# Nanobody mutations at the surface of a Flavihumibacter DUF1579 protein

The nanobody covered a largely aromatic surface of a DUF1579 domain-containing protein from Flavihumibacter. Strands and loops both contributed to this surface, which had basic side chains along one edge and a polar loop along another. All structures and effects on binding described here are a model's best estimates, and none was measured.

Target sequence: MEKISFAISLERGKHLDLQKFAGNWKGTSKVWFEPDVLADESPVQGSIEPILEGRFLLHRYTTHFKDRAIEGLYIIGFDLQSNQFQVAWVDSFHMSTAIMMSKGNPNDHDFEVLGSFPDHQQPPQYWGWRTDMHFEGEELVIVAYMISPAGQSQLATEIRYRAC

Starting nanobody: QVQLVESGGGLVQAGGSLTLSCVASGRTDRIFYMGWFRQAPGKEREFVAAISVDVNITNYADSVKGRFTISRDDAKNTVYLQMNSLKPEETAVYYCAAGTGPLYYSSPLAYDYWGQGTQVTVSS

Predicted structure:
């Protein structure tokens, strides 16, 4: 594909595609730590807004894990130079003080990025964290999968939003 | 303002078993994981096992899977580590630790509170 400018991308490219996620949202947040065993389901509120003249989205959300309040934030973009989606994620429950950086090549899907977090075993290993954002009808679904060092994927979190 | 007190260490023959205990007190309402780490002479502190306090999810270092079992008694705010088939290289000071979030349970840096440690010696 021919490289395009930011102005063209915002008019008819990936930066326009990202704008479809923008909105004020509310819904449910689900967390799994083991396959098929729901650990928690809580209300979530969030906003996804274009920032810096549409170069990025800022997704801020609040939810709970049981009685523990959670705040989180994603900075979401598409880098024209590398032709990749990029996400920075922070979360007061899941991430401690870390920032997870995730990247994904554009493909036939709306949005998919892969990050990682360390397993400090001996020898050290890394787990994958794959995040997908897509629409199911009017619902915006943000789902993440935890990928073991052996490559096994399991559902970890799901936010399911409706416009509010 | 969380205090952690380990007990149950001692001398055991190779192939033997030992149970460690850790009692938590103070402001425990924010703790999500309690874990065990160990430090052998001249080595870095390494992850052994962790258990969530809310949902009983357990995690183990690969080197101890199938031999060690972590468990929790919520009524006593106590976490146990059952160690079976002990090996001489598992001689170490074992530390109890408590942390607040799920993804970094194997990193010592993710744990805010630590016990004073209990010695485990496995003789050949």
């Amino acid at each position: 594909m021919e490289k395009i400018s930011f102005a063209i991308s915002l008019e008819r490219g990936k930066h326009l595609d990202l704008q479809k996620f923008a909105g004020n949202w509310k819904g449910t947040s689900k967390v799994w730590f083991e396959p098929d065993v729901l650990a928690d389901e809580s209300p979530v509120q969030g906003s996804i807004e274009p920032i810096l003249e549409g170069r990025f989205l800022l997704h801020r959300y609040t939810t709970h894990f049981k009685d523990r309040a959670i705040e989180g934030l994603y900075i979401i973009g598409f880098d024209l130079q590398s032709n990749q989606f990029q996400v920075a994620w922070v979360d007061s429950f899941h991430m401690s003080t870390a920032i997870m950086m995730s990247k994904g090549n554009p493909n036939d899907h709306d949005f998919e990025v892969l990050g990682s977090f360390p397993d400090h075993q001996q020898p050290p290993q890394y787990w994958g964290w794959r995040t997908d954002m897509h629409f199911e009808g009017e619902e915006l679904v943000i789902v993440a999968y935890m990928i073991s060092p052996a490559g096994q994927s399991q559902l970890a979190t799901e936010i399911r939003y409706r416009a509010c | 303002q969380v205090q952690l007190v380990e007990s149950g260490g001692g001398l055991v023959q190779a192939g033997g078993s030992l149970t460690l205990s850790c009692v938590a007190s103070g402001r425990t309402d924010r703790i999500f994981y309690m874990g065990w780490f160990r430090q052998a002479p001249g080595k870095e502190r390494e992850f052994v096992a962790a258990i969530s306090v809310d949902v009983n999810i357990t995690n183990y270092a690969d080197s101890v899977k199938g031999r060690f079992t972590i468990s929790r008694d919520d009524a006593k705010n106590t976490v146990y580590l059952q160690m079976n088939s002990l090996k001489p290289e598992e001689t170490a000071v074992y530390y109890c630790a408590a942390g607040t979030g799920p993804l970094y349970y194997s990193s010592p840096l993710a744990y805010d509170y630590w016990g004073q440690g209990t010695q485990v010696t496995v003789s050949s």

Numbering runs sequentially along each chain and follows no antibody scheme. At the start, the nanobody's CDR1 and CDR2 met target F33, E34, F65, K66, R68 and F93. CDR3 lay over target W89, F93, H94, M95, F117 and W129, and the framework reached target Q121. Each design added mutations to the template, meaning the best design so far, and was compared with it. All mutations are in the nanobody.

## V55S + G101Q

V55S + G101Q was predicted to bind much worse. In the template, CDR2 residue V55 rested against target F33, and G101 in CDR3 grazed target F93. The model could not place the mutant reliably. Serine offers an aromatic ring less nonpolar surface than valine, and glutamine needs room that glycine does not, so either could have been responsible.

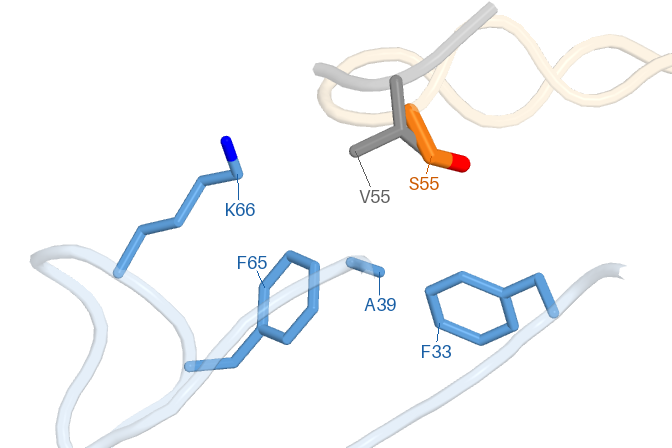
V55S, overlaid on the template's pose, is shown near target F33, A39, F65 and K66, with the old side chain in gray, the new one in orange and target residues in blue. Each close-up shows one of several predicted models, with close polar atoms joined by dashes; a bond that most other predictions lack is treated as absent in the text.

## D54T + L103R

D54T + L103R came out far behind in the prediction, with no dependable pose. CDR2 residue D54 had formed a salt bridge with target R68 and leaned on K66, while L103 in CDR3 had sat among target W89, H94, F117 and W129. Threonine gave up a charge that complemented the basic edge, and arginine brought a charge to an aromatic pocket. Both were plausible costs.

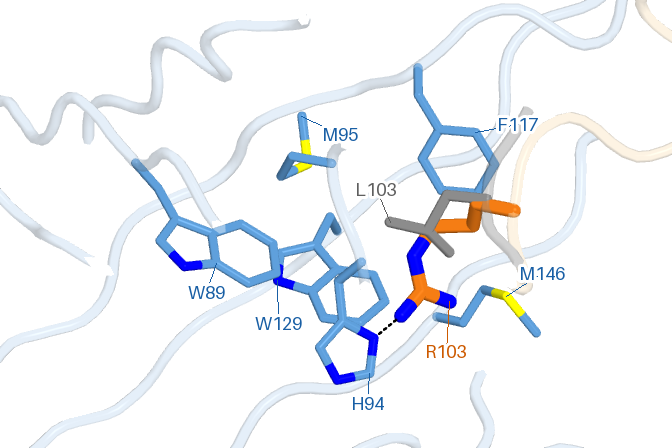
L103R is shown with target W89, H94, M95, F117, W129 and M146.

## D54Y + I57K

D54Y + I57K was expected to reduce affinity sharply, and its position on the target was uncertain. Tyrosine could not replace the salt bridge from D54 to target R68. I57, also in CDR2, had lain against target F33 and E34. Lysine might in principle pair with E34, but it would probably cover F33 less well.

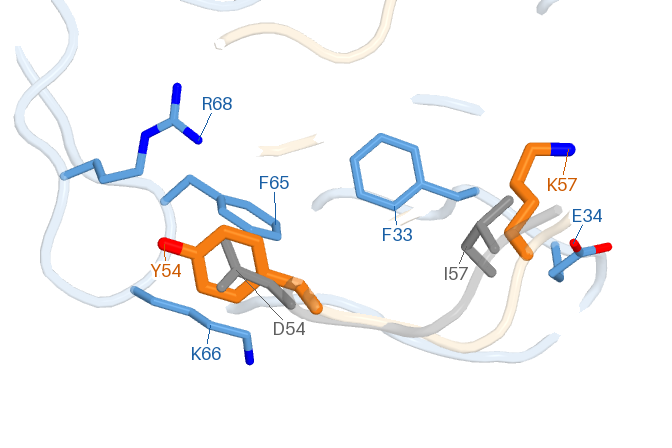
D54Y and I57K are shown with target F33, E34, F65, K66 and R68.

## T100V + S106G

T100V + S106G was a much better predicted binder and became the template. Both positions are in CDR3. T100 had only brushed target R68 and F93, whereas valine, similar in shape but nonpolar, settled against the F93 ring. S106 had hydrogen-bonded to target D119 and the H120 backbone, and glycine kept only a faint contact with H120.

Elsewhere, nanobody N59 gained a hydrogen bond to target Q121, and D62 fitted against Q121 with a bond between their backbones. Nanobody Y104 lost contact with target F117, and S107 eased away from H120. Better nonpolar contact or a freer loop may explain the gain, but neither mutation was tested alone.

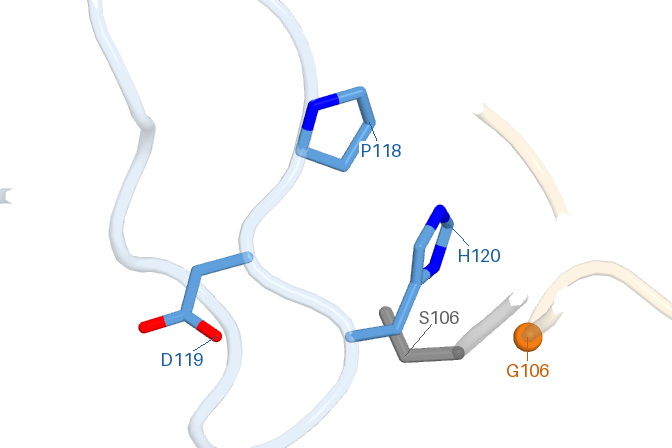
S106G is shown with target P118, D119 and H120.

## L103F + Y105S

With L103F + Y105S, the nanobody was far less likely to bind, by the model, which found no convincing arrangement. Besides filling the aromatic pocket, L103 had made backbone hydrogen bonds to target H94 and H120, and nearby Y105 had rested on H120. Serine removed that ring contact, and phenylalanine asked more space of the pocket. The two effects could not be separated.

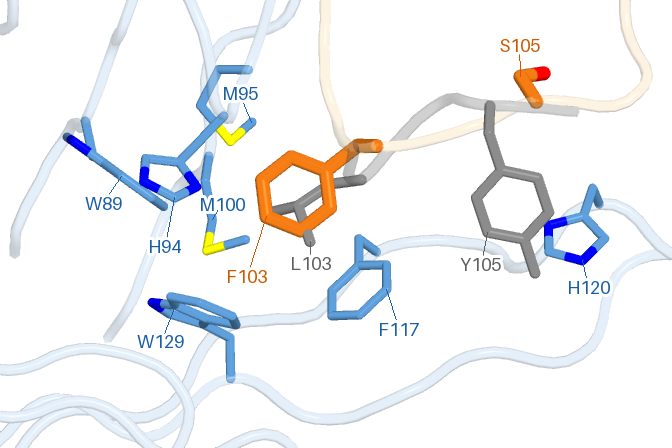
L103F and Y105S are shown with target W89, H94, M95, M100, F117, H120 and W129.

## D54Y + N56H

D54Y + N56H was a much poorer predicted binder and lacked a trustworthy pose. N56 in CDR2 had made no lasting contact with the target. Suspicion therefore fell mainly on the loss of the D54 charge beside target K66 and R68, although histidine could also have disturbed the loop.

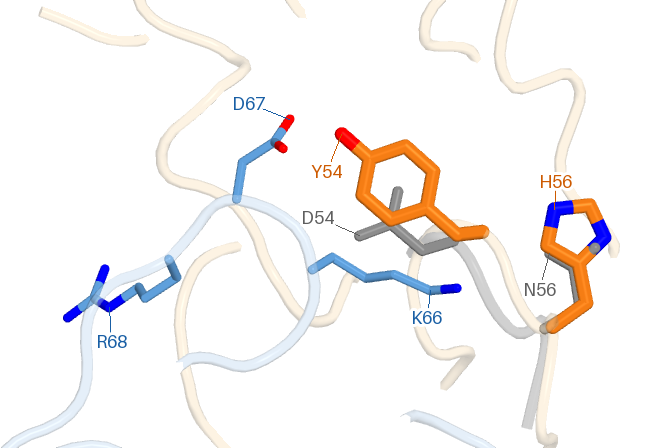
D54Y and N56H are shown with target K66, D67 and R68.

## D54Y + G101Q

The model put D54Y + G101Q far behind and could not settle on a complex. The salt bridge to target R68 was again removed. In this template, G101 also made a backbone hydrogen bond with the backbone of target F93, a close approach that a glutamine side chain might have obstructed.

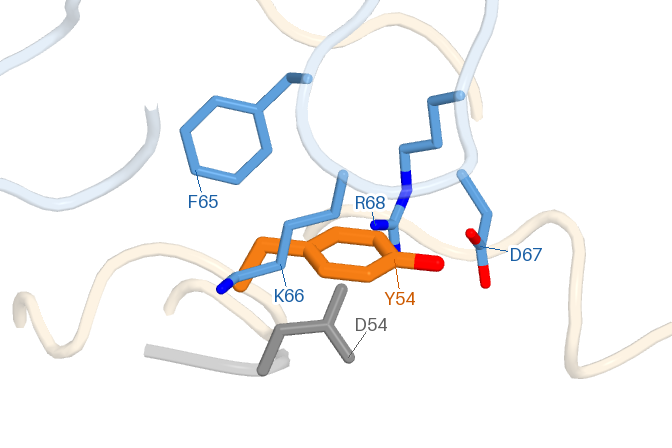
D54Y, overlaid on the template's pose, is shown with target F65, K66, D67 and R68.

## S52G + D54Y

S52G + D54Y was predicted to bind far worse, again without a reliable placement. S52 had no consistent target contact, though glycine could have loosened CDR2. Every design that replaced D54 had fared badly whatever the accompanying mutation, which suggested that its pairing with target R68 mattered.

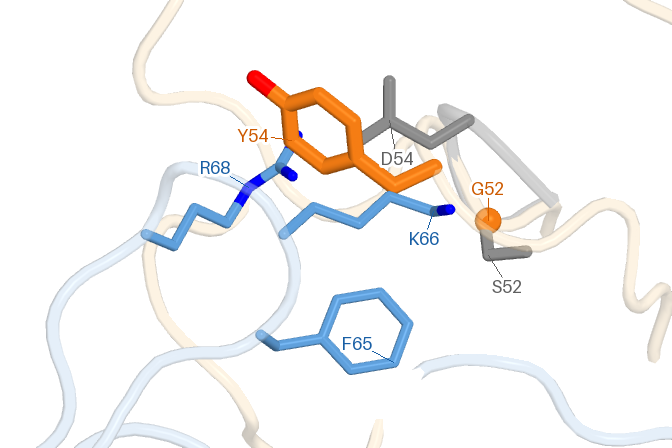
S52G and D54Y, overlaid on the template's pose, are shown with target F65, K66 and R68.

## G101Q + L103F

A large drop in affinity was expected for G101Q + L103F, and no credible pose emerged. Both mutations enlarged residues in the stretch of CDR3 that bonded to the backbone of target F93 and H94. Glutamine at 101 had now appeared in poor designs with several different partners, consistent with a need for glycine there.

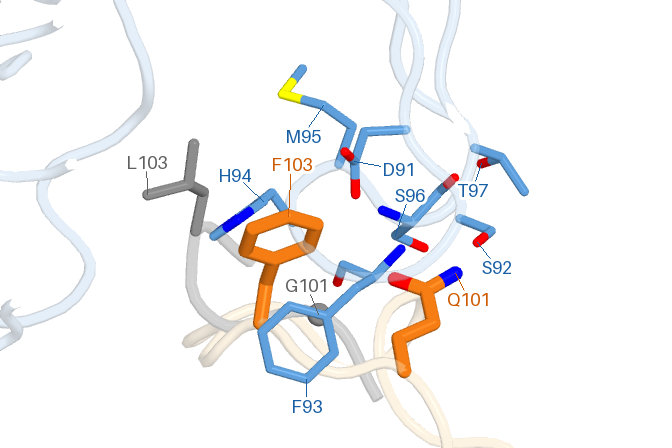
G101Q and L103F, overlaid on the template's pose, are shown beside the target segment from D91 to T97.

## R30V + S107Y

R30V + S107Y came out far behind in the prediction. In CDR1, valine at 30 skimmed target R68 just as arginine had. In CDR3, tyrosine at 107 exchanged a slight contact with target H120 for one with D119.

The clearer losses were in the framework. Nanobody D62 lost its backbone bond to target Q121 and its contact with Q122, and nanobody K65 lost a hydrogen bond to Q121. The bulky tyrosine may have shifted this target loop, but the local contacts did not establish a cause.

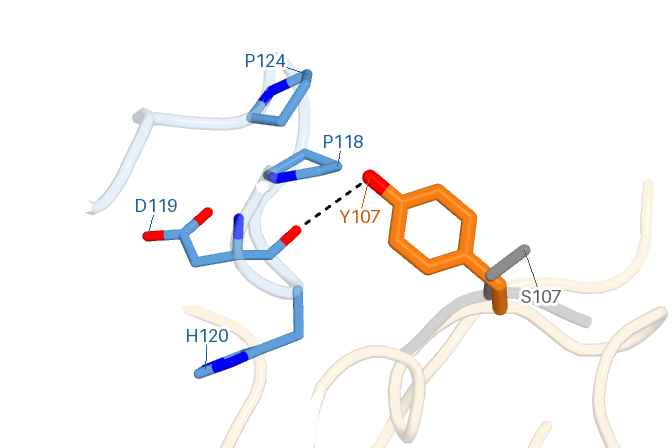
S107Y is shown with target P118, D119, H120 and P124.

## R30Q + I31D

R30Q + I31D was much less likely to bind, by the model, and its pose was unresolved. R30 had been marginal to the interface, and neighbouring I31 had bonded to target R68 through its backbone. Aspartate could in principle keep that bond and even attract R68, so the contacts did not explain the result.

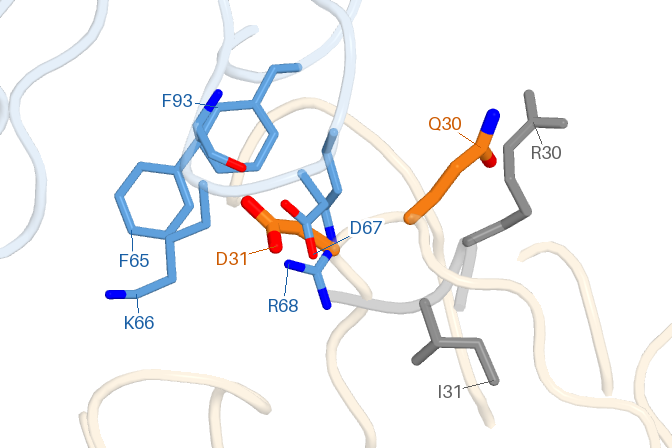
R30Q and I31D, overlaid on the template's pose, are shown with target F65, K66, D67, R68 and F93.

## P102A + L103F

P102A + L103F was expected to enhance affinity and became the template. P102 had pressed against target F33, F93 and H94. Alanine kept the F93 contact and formed backbone hydrogen bonds with F93 and H94, plausibly helped by the amide hydrogen that proline lacks. F103 retained leucine's pocket contacts and also reached target M95 and M100.

At target Q121, nanobody Y60 gained a backbone bond, while N59 and K65 lost their hydrogen bonds and D62 lost its side contact. The earlier poor designs with L103F may thus have reflected their other mutations, or a need for alanine next to the larger ring.

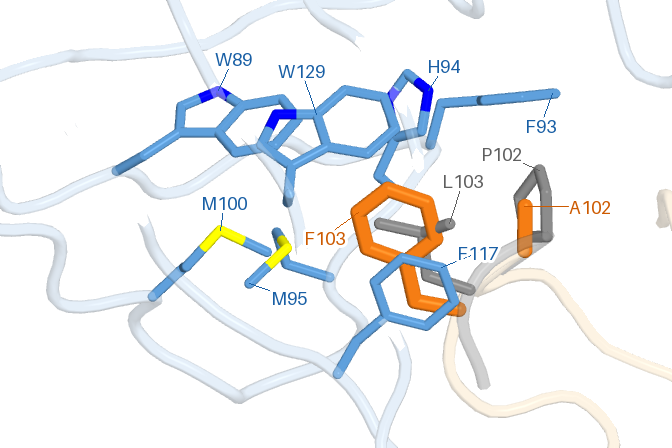
P102A and L103F are shown with target W89, F93, H94, M95, M100, F117 and W129.

## Y104F + G106L

Y104F + G106L was predicted to bind much worse, and the model could not position it with any certainty. Y104 in CDR3 had lain against target M95, A98 and P118, and G106 had passed lightly by H120. Phenylalanine removed only a hydroxyl with no identified hydrogen bond to the target, so crowding or loop strain from leucine seemed the likelier explanation.

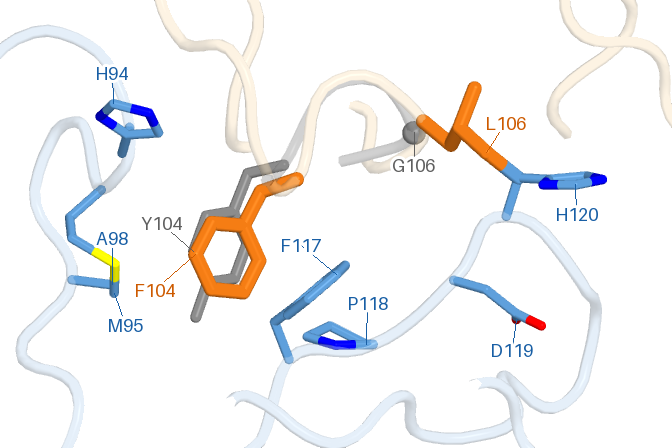
Y104F and G106L are shown with target H94, M95, A98, F117, P118, D119 and H120.

## Y104N + G106Y

Y104N + G106Y was a far poorer predicted binder, with no well-defined complex. Asparagine removed the ring that had covered target M95, A98 and P118, and tyrosine added bulk near H120. Large residues at 106 had now accompanied both poor results, though always alongside a change at 104.

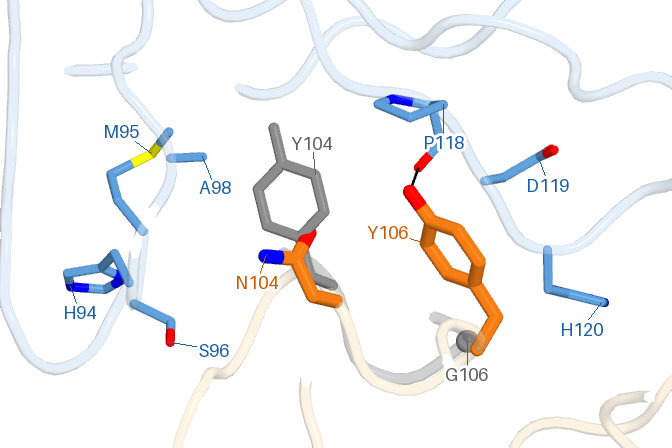
Y104N and G106Y are shown with target H94, M95, S96, A98, P118, D119 and H120.

## F103L + L109Y

F103L + L109Y came out ahead in the prediction and became the template. The restored leucine gave up target M95 and M100 but kept W89, H94, F117, W129 and the backbone bonds. L109 in CDR3 had made no regular contact, and tyrosine just reached target S96. Nanobody N59 regained its hydrogen bond to target Q121 as Y60 lost its own.

These small changes did not clearly account for the gain. They did suggest that phenylalanine's extra reach was dispensable.

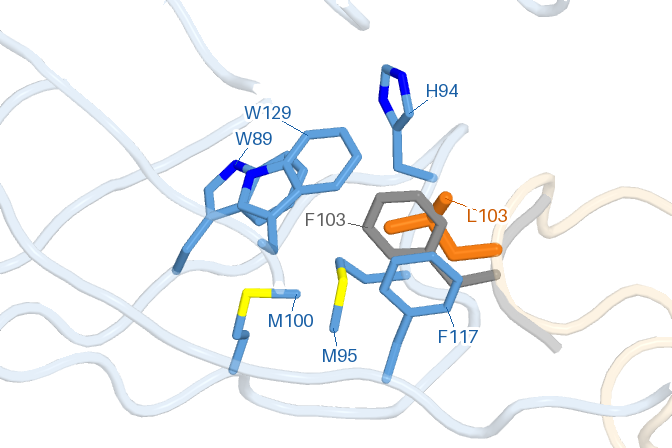
F103L is shown with target W89, H94, M95, M100, F117 and W129.

## I31T + A110S

I31T + A110S left predicted affinity essentially unchanged, and the template was kept. Threonine preserved the backbone bond to target R68, so isoleucine was not required for it. In CDR3, serine at 110 turned a glancing contact with target S96 into a hydrogen bond, and nanobody V55 gained contact with target F65. A hydrogen bond at an interface edge competes with water, which may be why no benefit appeared.

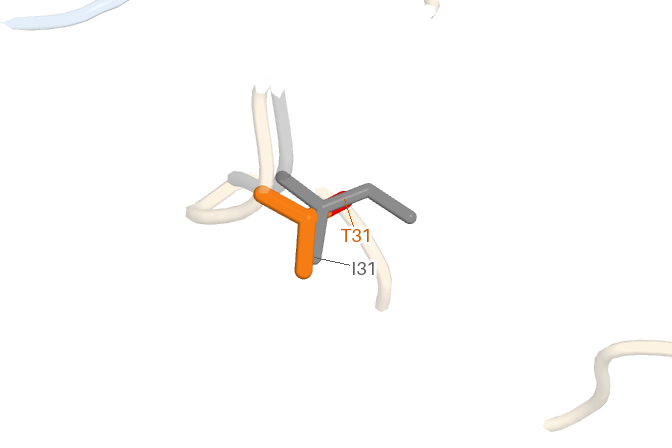
I31T is shown with no target residue near enough to be drawn.

## F32M + A102N

F32M + A102N was expected to reduce affinity greatly, and its placement was unreliable. F32 in CDR1 had nestled among target F33, F65, R68 and F93, where flexible methionine might fit less well than a flat ring. A102 had fitted closely against target F93 and H94 while bonding to their backbone, probably leaving little room for a larger, polar asparagine.

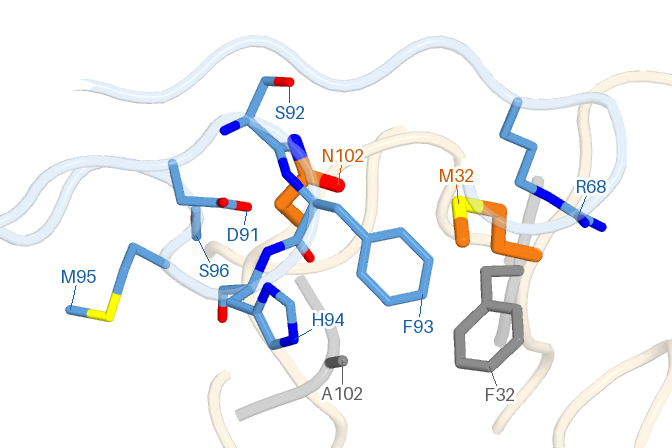
F32M and A102N, overlaid on the template's pose, are shown with target R68 and the segment from D91 to S96.

## The resulting nanobody

The best design overall came from the F103L + L109Y step and differed from the start by T100V + P102A + S106G + L109Y, all in CDR3. It was predicted to bind much better than the starting nanobody, and the model was confident in its interface.

Final sequence: QVQLVESGGGLVQAGGSLTLSCVASGRTDRIFYMGWFRQAPGKEREFVAAISVDVNITNYADSVKGRFTISRDDAKNTVYLQMNSLKPEETAVYYCAAGVGALYYGSPYAYDYWGQGTQVTVSS

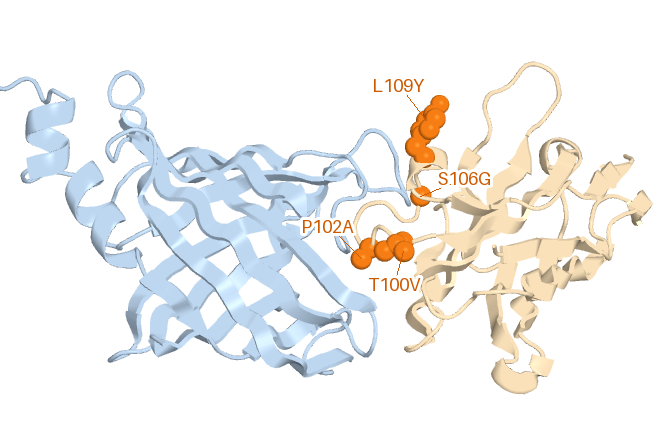
The final complex is shown with the target in pale blue, the nanobody in pale orange and side chains that differ from the start as orange spheres.

## What the predictions favored at this surface

The predictions favored a compact CDR3 lying close to target F93 and H94, with nonpolar valine at nanobody position 100 and with G101 and A102 bonding backbone to backbone. Position 103 suited a hydrophobic residue among target W89, H94, F117 and W129: leucine, or phenylalanine when next to A102. The best designs kept Y104 against target M95, A98 and P118, Y105 against H120, and glycine at 106.

Outside CDR3, the favored designs kept aromatic F32 in the target's phenylalanine cluster, hydrophobic V55 and I57 on target F33, and acidic D54 beside target K66 and R68. Nanobody N59, D62 and K65 supplied hydrogen bonds to target Q121.

The predictions argued against losing the charge at 54, placing a charge at 103, adding bulk at 101, 106 or 107, putting asparagine at 102, and replacing interface rings with small polar residues. Because mutations were always tested in pairs, each of these preferences remains an inference.